The target was a bacterial BrnT family toxin.

Target sequence: MVKTLKIDRIIWDEWNVEHVARHGVVPHEVVEILHGEHVVKESYRERLKVVGETRSGRILAIAIHEDSENEYYVITARDADLGERGDYLREKEGQYEKE

Starting antibody Fv, numbered sequentially along each chain: VH: EVQLVQSGAEVKKPGASVKVSCKASGYTFESSDIHWVRQAPGQGLEWMGRIAPSDGDTNYAQKFQGRVTMTRDTSISTAYMELSRLRSDDTAVYYCARDDLRYWGQGTLVTVSS VL: QSVLTQPPSVSEAPRQRVTISCSGSSSIIEGSLIHWYQQLPGKAPKLLIYYNKRRPAGVSDRFSGSKSGTSASLAISGLQSEDEADYYCAADEEETDSWVFGGGTKLTVL

Computed backbone of the complex, before any changes:
């Protein structure tokens, strides 16, 4: 089941900007996914995994934590692995069929 | 009002096993990993591992791999840590914790003596 | 042999400022989220700082965290007798779902 995240603020600091950069990811790619089309994993963990696609077609796996109501800290972001990509593409097609 | 309430103190002999329980309340049990951390008398904190209550997935510190088993029962919001083949240097207070170790149980003293 | 090294003890006078260091390799310090815990005698640890420098609700702004290179630091300003406790840093490695604690630092308020 896909959950819609309400995001009022994405929290960036010097550490998480540099951390995602180690995976070749820049903050605007994360922002594109978090505010665009994405799949939230069905886990109800305090750390959520979001998988989505940038405008350039890059599929990322993003870990976030809701630090306060609707404000999310980006823990990490990287290219999605084969399982994560496959899950995303299946859920994306299923989501469009429900709408 | 998050609470983690652990089972009572135990005294064990070397070679035995111990199973400590951690009952959660005040939040959705499946929404947070449960971690186990121990502390020998007069010593520092030592991370033992974690369990994801939603699917039972675990990750153990290498030191405890093969001796520790972490389980849960979602119907009663309870996590368990079992440590086998106990030895005297396993004497410690065992804590459960959640939410990036923000909320801690009260601790369970396990004494291993012959 | 702790992956994270803390001084065994520090001391400082009331109302002054103290820092507690947490050292490790750059791969651990820069590659992990660093958290700080206070442990009063006979009590469970209490979270003071998470995600390197963020404070949970209810924790005084006298506590602050920082991180650079191979070191993280907890600073405590306006020292009070109630701050006398053991303090631990912890590294949270997201990629491995693993945690490690520093050896702990005993703070004495003179």
């Amino acid at each position: 089941m896909v959950k819609t995240l309400k995001i009022d603020r994405i929290i960036w600091d010097e550490w998480n900007v540099e951390h995602v950069a180690r995976h070749g990811v820049v903050p605007h790619e994360v922002v594109e996914i978090l505010h665009g089309e994405h799949v939230v994993k069905e886990s109800y963990r305090e750390r959520l995994k979001v998988v989505g696609e940038t405008r350039s077609g890059r599929i990322l796996a993003i870990a976030i934590h809701e630090d306060s109501e609707n404000e999310y800290y980006v823990i990490t972001a990287r290219d999605a692995d084969l399982g994560e990509r496959g899950d995303y593409l299946r859920e994306k097609e299923g989501q469009y069929e429900k709408e | 009002e998050v609470q983690l309430v652990q089972s009572g103190a135990e005294v064990k002999k070397p070679g035995a096993s111990v199973k400590v329980s951690c009952k959660a309340s005040g939040y959705t049990f499946e929404s947070s990993d449960i971690h186990w951390v121990r502390q020998a008398p007069g010593q520092g904190l030592e991370w033992m591992g974690r369990i994801a209550p939603s699917d039972g997935d675990t990750n153990y510190a290498q030191k405890f791999q093969g001796r520790v088993t972490m389980t849960r029962d979602t119907s009663i919001s309870t996590a368990y840590m079992e440590l086998s083949r106990l030895r005297s240097d396993d004497t410690a207070v065992y804590y459960c914790a959640r939410d990036d170790l923000r909320y801690w149980g009260q601790g369970t003293l396990v004494t291993v003596s012959s | 042999q702790s992956v994270l090294t803390q001084p065994p003890s520090v001391s400082e006078a009331p109302r002054q400022r103290v820092t507690i260091s947490c050292s490790g390799s750059s791969s651990i310090i820069e590659g992990s989220l660093i958290h700080w815990y206070q442990q009063l005698p006979g009590k469970a640890p209490k979270l003071l700082i998470y995600y390197n420098k963020r404070r949970p609700a209810g924790v005084s702004d006298r506590f602050s965290g920082s991180k650079s290179g191979t070191s993280a630091s907890l600073a405590i300003s306006g020292l009070q007798s109630e701050d006398e406790a053991d303090y631990y840093c912890a590294a949270d490695e997201e990629e491995t779902d693993s945690w490690v604690f520093g050896g702990g630092t005993k703070l004495t308020v003179l």

All structures and binding effects described here came from computation, not experiment.

The first variant combined VH S31D with VL L33I and was a poorer predicted binder than the starting sequence. In CDR-H1, S31 had rested against target Y44 while its backbone hydrogen bonded to those of target R45 and E46. Aspartate kept the backbone bonds but lost the packing. In CDR-L1, isoleucine lay against target W15 just as leucine had. The lost Y44 contact was a plausible cause, although the two mutations were not tested separately.

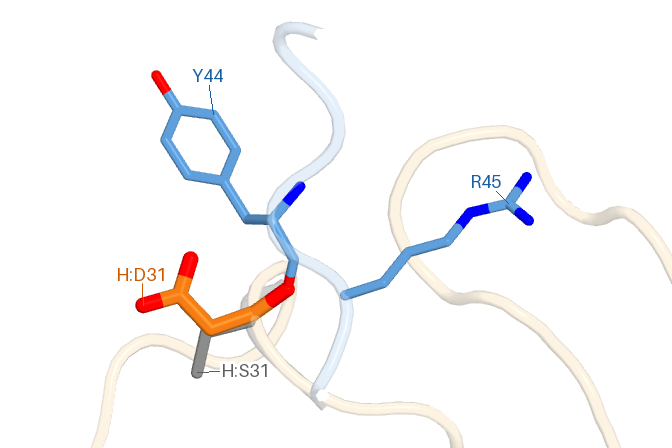
VH S31D beside target Y44 and R45, with the old side chain in gray, the new one in orange and target residues in blue. Throughout, dashed lines are the polar contacts of just the one model drawn; the text goes by what most predictions agree on, which may be fewer bonds.

VH D33E, also in CDR-H1, left predicted affinity essentially unchanged, and the starting design remained the parent sequence. The longer acid preserved the salt bridge to target R45 and added packing against it. However, it also came close to the negative charge of target E46, and VH S31 lost its backbone bond to that residue. These effects may have cancelled out.

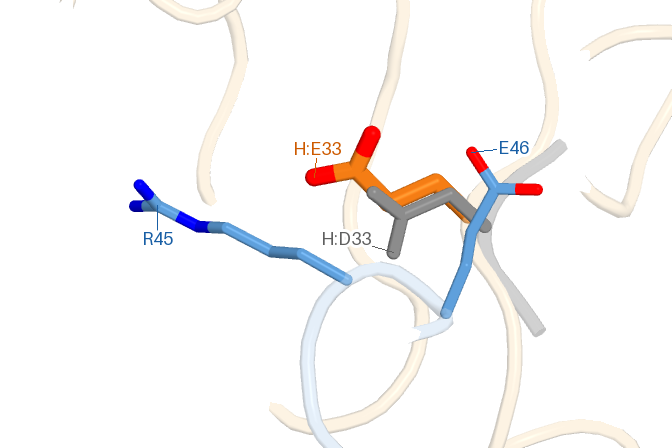
VH D33E with target R45 and E46.

With VH R50D in CDR-H2, predicted affinity again stayed about the same, and the mutation was not kept. It removed a positive charge from beside target R45, but the aspartate found no lasting partner. Elsewhere, VH D33 gained a backbone hydrogen bond to target E46 while approaching its like charge, and VL E30 lost a salt bridge to target R22. Relieving one repulsion apparently brought no net benefit.

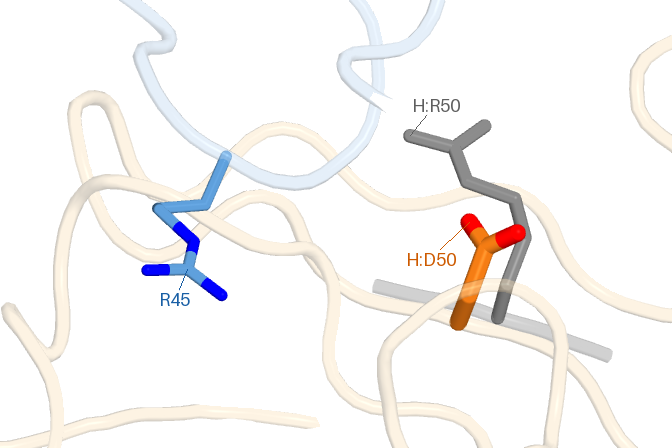
VH R50D with target R45.

Predicted affinity decreased when VH D100E, VL G31R and VL R54Y were introduced together. In the parent sequence, D100 of CDR-H3 formed a salt bridge with target R47, while R54 of CDR-L2 paired with target D67 and lay against target I11. G31 of CDR-L1 sat near target R22, where an arginine might be repelled. The variant could not be placed reliably on the target, so its new contacts were unknown.

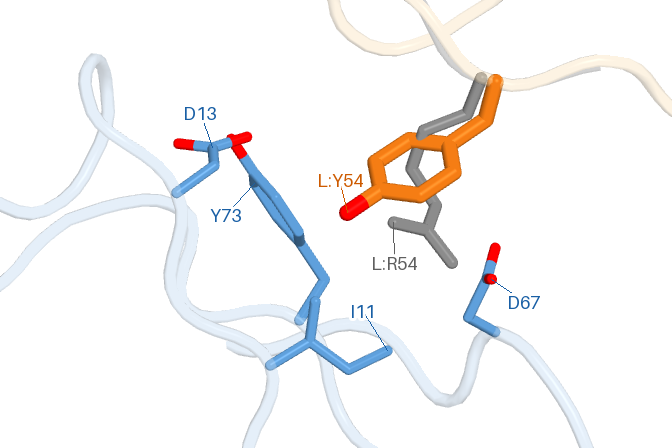
VL R54Y, overlaid on the parent's pose, with target I11, D13, D67 and Y73.

VH S31K alone gave a better predicted binder and became the parent sequence. The contacts did not explain the gain: lysine only grazed target Y44, R45 and E46, where serine had made packing and backbone bonds. A positive charge may have suited the neighborhood of acidic target E46, since electrostatic attraction does not require direct contact.

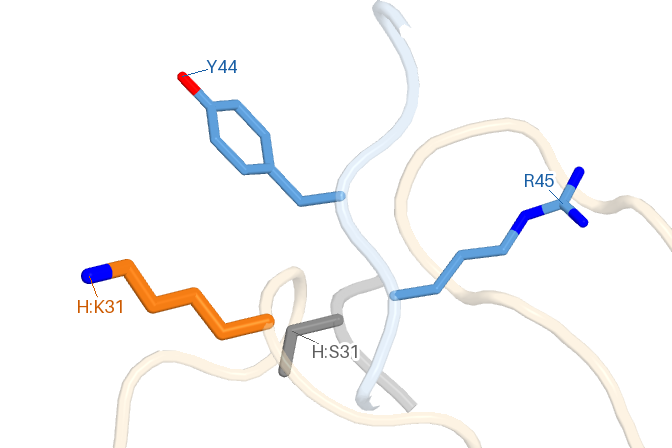
VH S31K with target Y44 and R45.

Pairing VH K31M with VL Y50F decreased predicted affinity. Methionine restored packing against target Y44 but gave up the positive charge. VL Y50, a framework residue, had both packed against target D67 and hydrogen bonded to it, whereas phenylalanine, which lacks the hydroxyl, hardly reached it. Either loss could have outweighed the added packing.

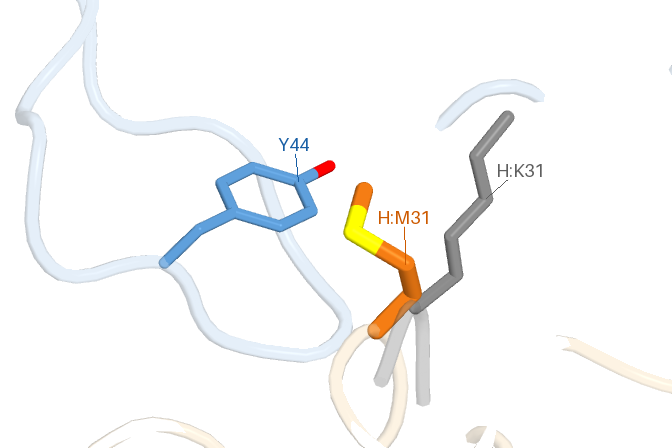
VH K31M with target Y44.

A variant carrying VL S32D, Y51F and R54G was a much poorer predicted binder. S32 in CDR-L1 had only brushed target W15, but Y51 in CDR-L2 had hydrogen bonded to target H65 and packed against both H65 and Y73. No dependable model of the complex emerged. Removing the tyrosine hydroxyl along with the arginine that reached target I11 and D67 probably stripped CDR-L2 of useful polar contacts.

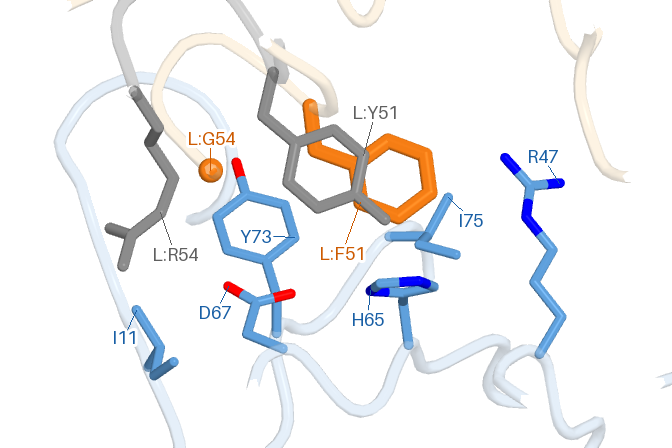
VL Y51F and R54G with target I11, R47, H65, D67, Y73 and I75.

On its own, VL R54I decreased predicted affinity. Isoleucine settled against target Y73, replacing arginine's packing on target I11 and its salt bridge with target D67. This single mutation suggested that a hydrophobic contact could not stand in for a long, positively charged side chain here.

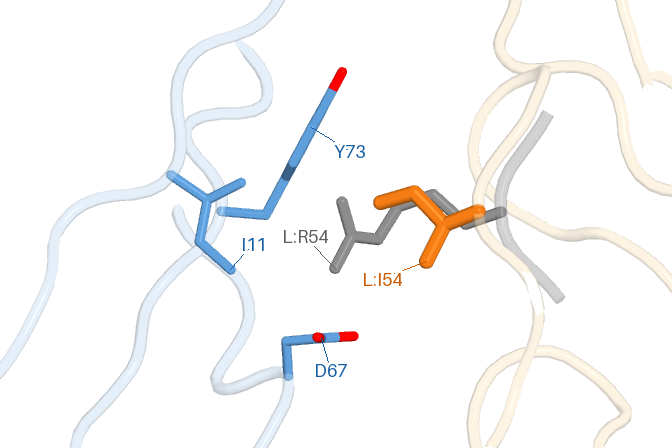
VL R54I with target I11, D67 and Y73.

VL S32D, L33G and Y51R together caused a large decrease in predicted affinity. Glycine removed the CDR-L1 leucine side chain that had lain against target W15 and I75, and arginine replaced the aromatic ring that had met target H65 and Y73. VL S32 had little contact to lose. Lost packing was a reasonable explanation, but the variant's binding position was too uncertain to confirm it.

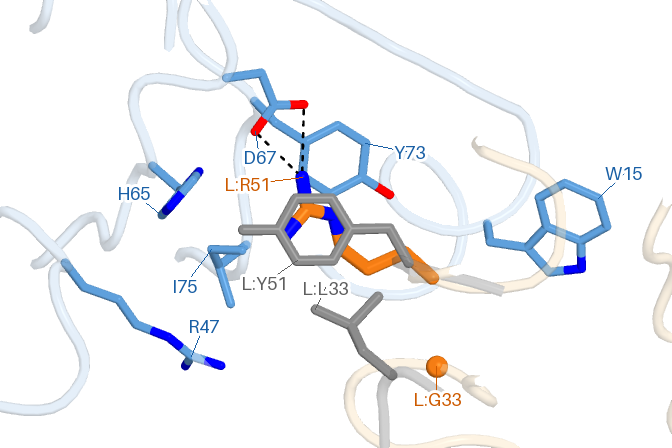
VL Y51R and L33G with target W15, R47, H65, D67, Y73 and I75.

The combination of VH D33Q and VL S32I was a poorer predicted binder. Glutamine removed the negative charge beside target E46, made a backbone hydrogen bond to it and packed against target Y44. Isoleucine, like serine, only skimmed target W15. Meanwhile, VH D99 lost its hydrogen bond to target H65, and VH D100 its backbone bond to target E46. Local gains may therefore have come at the expense of CDR-H3.

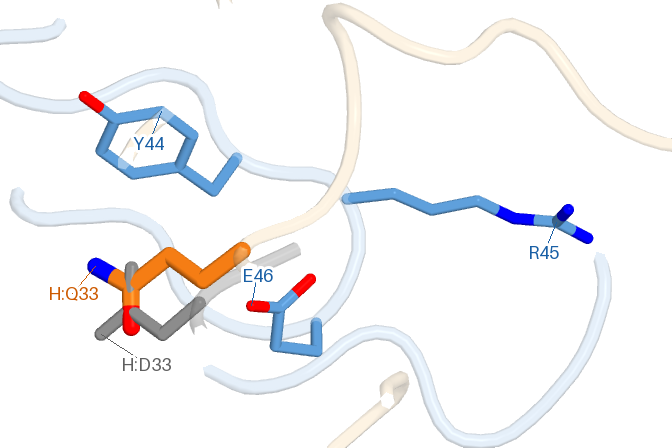
VH D33Q with target Y44, R45 and E46.

Predicted affinity increased with VH D99H and VL G31D, and both joined VH S31K in the parent sequence. In CDR-H3, histidine exchanged aspartate's hydrogen bond to target H65 for one to the backbone of target E66. In CDR-L1, where glycine had made only glancing contacts, aspartate formed a salt bridge with target R22. One mutation thus removed an acid near an acidic stretch of the target, and the other placed an acid beside a basic residue. Either or both could have helped.

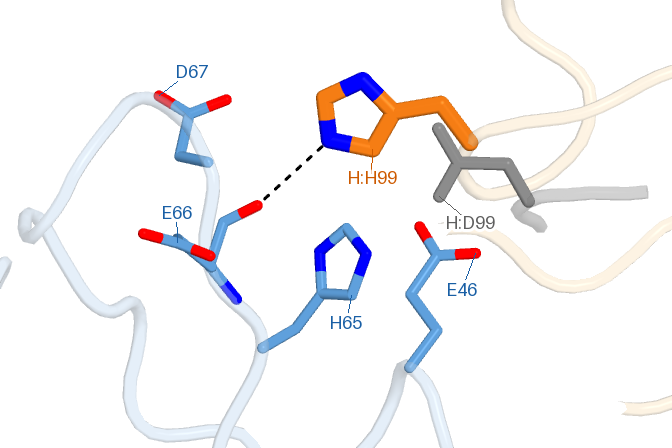
VH D99H with target E46, H65, E66 and D67.

VH A52R with VL Y50F produced a far poorer predicted binder. In CDR-H2, arginine packed against target Y44, which alanine had scarcely reached, but VH D55 lost its salt bridge to target R45 and VH D33 its backbone bond to target E46. Phenylalanine again gave up the hydrogen bond and packing with target D67. The bulky new cation may have disturbed its neighbors, compounding the loss of the hydroxyl despite a new salt bridge between VH R98 and target E46.

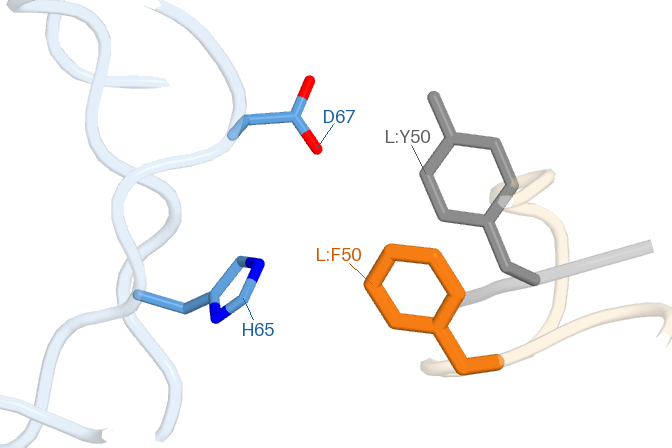
VL Y50F with target H65 and D67.

The CDR-L2 mutations VL N52L and R54N decreased predicted affinity sharply. In this parent sequence, VL N52 made only marginal contact with target W15, as did VL R54 with target I11 and D67, and the variant yielded no trustworthy pose. The contacts did not account for so large a drop, although its direction matched the earlier replacements of VL R54.

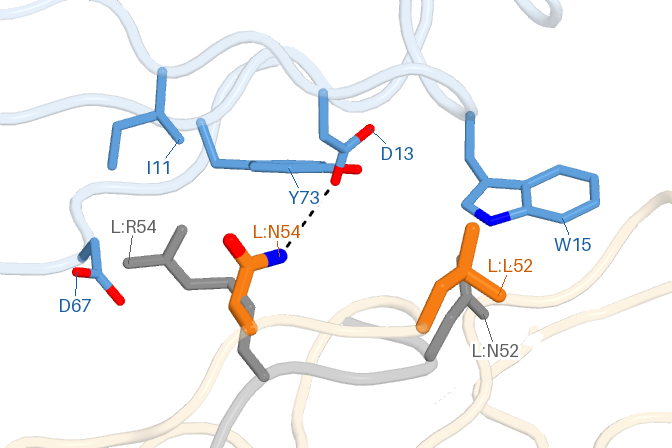
VL R54N and N52L with target I11, D13, W15, D67 and Y73.

Combining VL E30G with VL E94P gave a poorer predicted binder. Glycine in CDR-L1 retained the backbone hydrogen bonds to target W15 and R22. Proline in CDR-L3 kept glutamate's packing against target I75 but not against target A63. Farther away, VH H99 lost its bond to target E66, and packing on target H65 and D67 diminished. Both glycine and proline alter backbone flexibility, which might explain these distant effects.

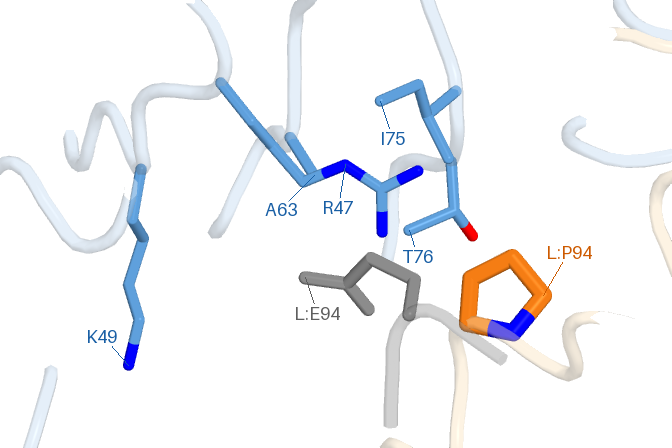
VL E94P with target R47, K49, A63, I75 and T76.

The variant with VH D33W, VH D100E and VL E93D was a better predicted binder, and all three mutations entered the parent sequence. Tryptophan kept the packing and backbone bond with target E46, removed the like charge beside it and added packing against target Y44. VH E100 retained its backbone bond to target E46 and its packing on target H65. It no longer crowded the charge of E46, but lost the salt bridge to target R47 and the hydrogen bond to H65. VL D93 in CDR-L3 just reached target R45, whereas glutamate had made no steady contact.

The Fv also shifted on the target, bringing VH K31 into a salt bridge with target E66 and VH H35 into a hydrogen bond with target E46, while VL Y51 lost its bond to target H65. Aromatic packing and reduced repulsion plausibly contributed, but no single mutation could be credited.

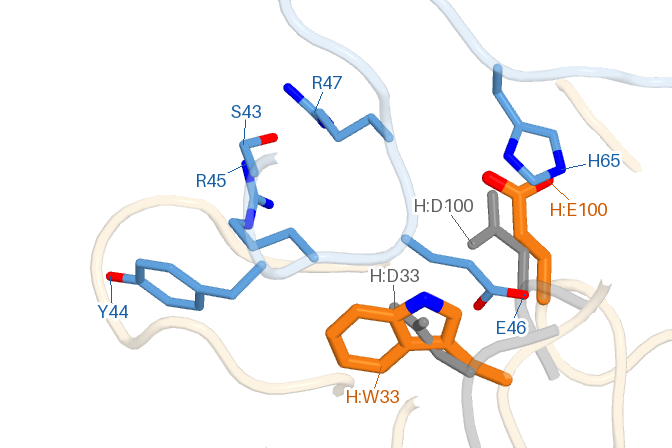
VH D33W and D100E with target S43, Y44, R45, E46, R47 and H65.

Adding VH S32N and VH N59Y decreased predicted affinity. In CDR-H1, asparagine remained as peripheral to target E46 as serine had been. In CDR-H2, N59 had packed against target Y44, but tyrosine held no stable contact. VL D97 also lost its hydrogen bond to target Y44, and VH R50 its packing on target R45, suggesting that the larger ring fitted poorly around this target loop.

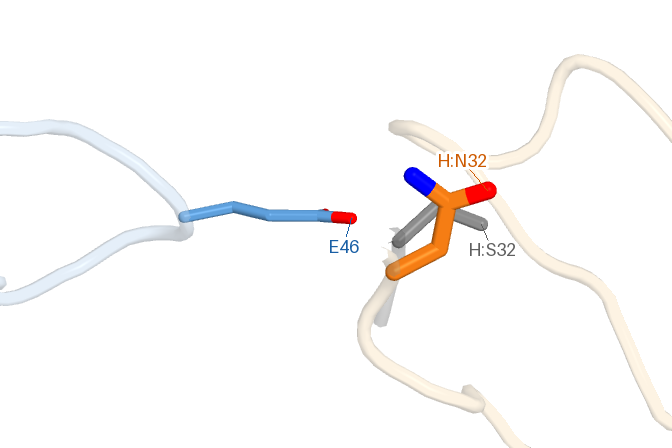
VH S32N with target E46.

The best design overall carried VH S31K, D33W, D99H and D100E with VL G31D and E93D. It was a far better predicted binder than the starting Fv, and its interface was modelled with confidence.

Final sequence: VH: EVQLVQSGAEVKKPGASVKVSCKASGYTFEKSWIHWVRQAPGQGLEWMGRIAPSDGDTNYAQKFQGRVTMTRDTSISTAYMELSRLRSDDTAVYYCARHELRYWGQGTLVTVSS VL: QSVLTQPPSVSEAPRQRVTISCSGSSSIIEDSLIHWYQQLPGKAPKLLIYYNKRRPAGVSDRFSGSKSGTSASLAISGLQSEDEADYYCAADDEETDSWVFGGGTKLTVL

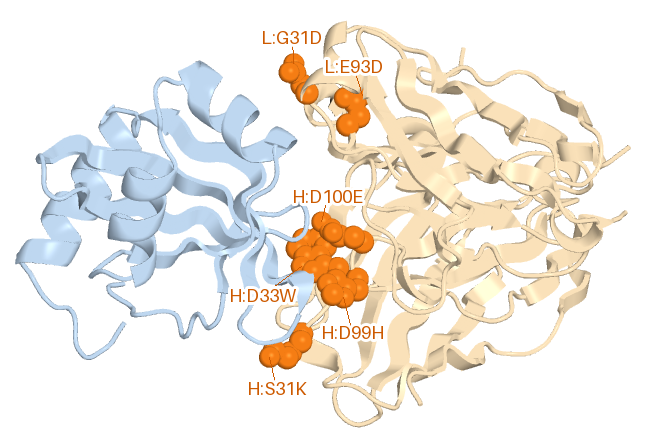
The final complex, with the target in pale blue, the binder in pale orange and side chains that differ from the start as orange spheres.

The predictions favored a binder that surrounded the target's Y44, R45 and E46 loop. Aromatic VH W33 and compact VH N59 packed against Y44, acidic VL D92 and D97 paired with R45, and VH H35 and E100 hydrogen bonded to E46. Along target H65, E66 and D67, the favored side chains were basic or able to donate hydrogen bonds: VH K31, H99 and R102. On the light chain, the preferred design placed acidic VL D31 opposite target R22, hydrophobic VL L33 against target W15 and Y73, and tyrosines at VL 50 and 51 against target D67 and Y73.

Single mutations supported lysine at VH 31 and arginine at VL 54, although the latter had lost its salt bridge in the final model. The other preferences rested on combined mutations or on modelled contacts alone. Within those limits, the predictions argued against replacing VL R54, removing the hydroxyls of VL Y50 and Y51, putting glycine or proline at the contacting VL loop positions, and adding bulk at VH 52 or 59.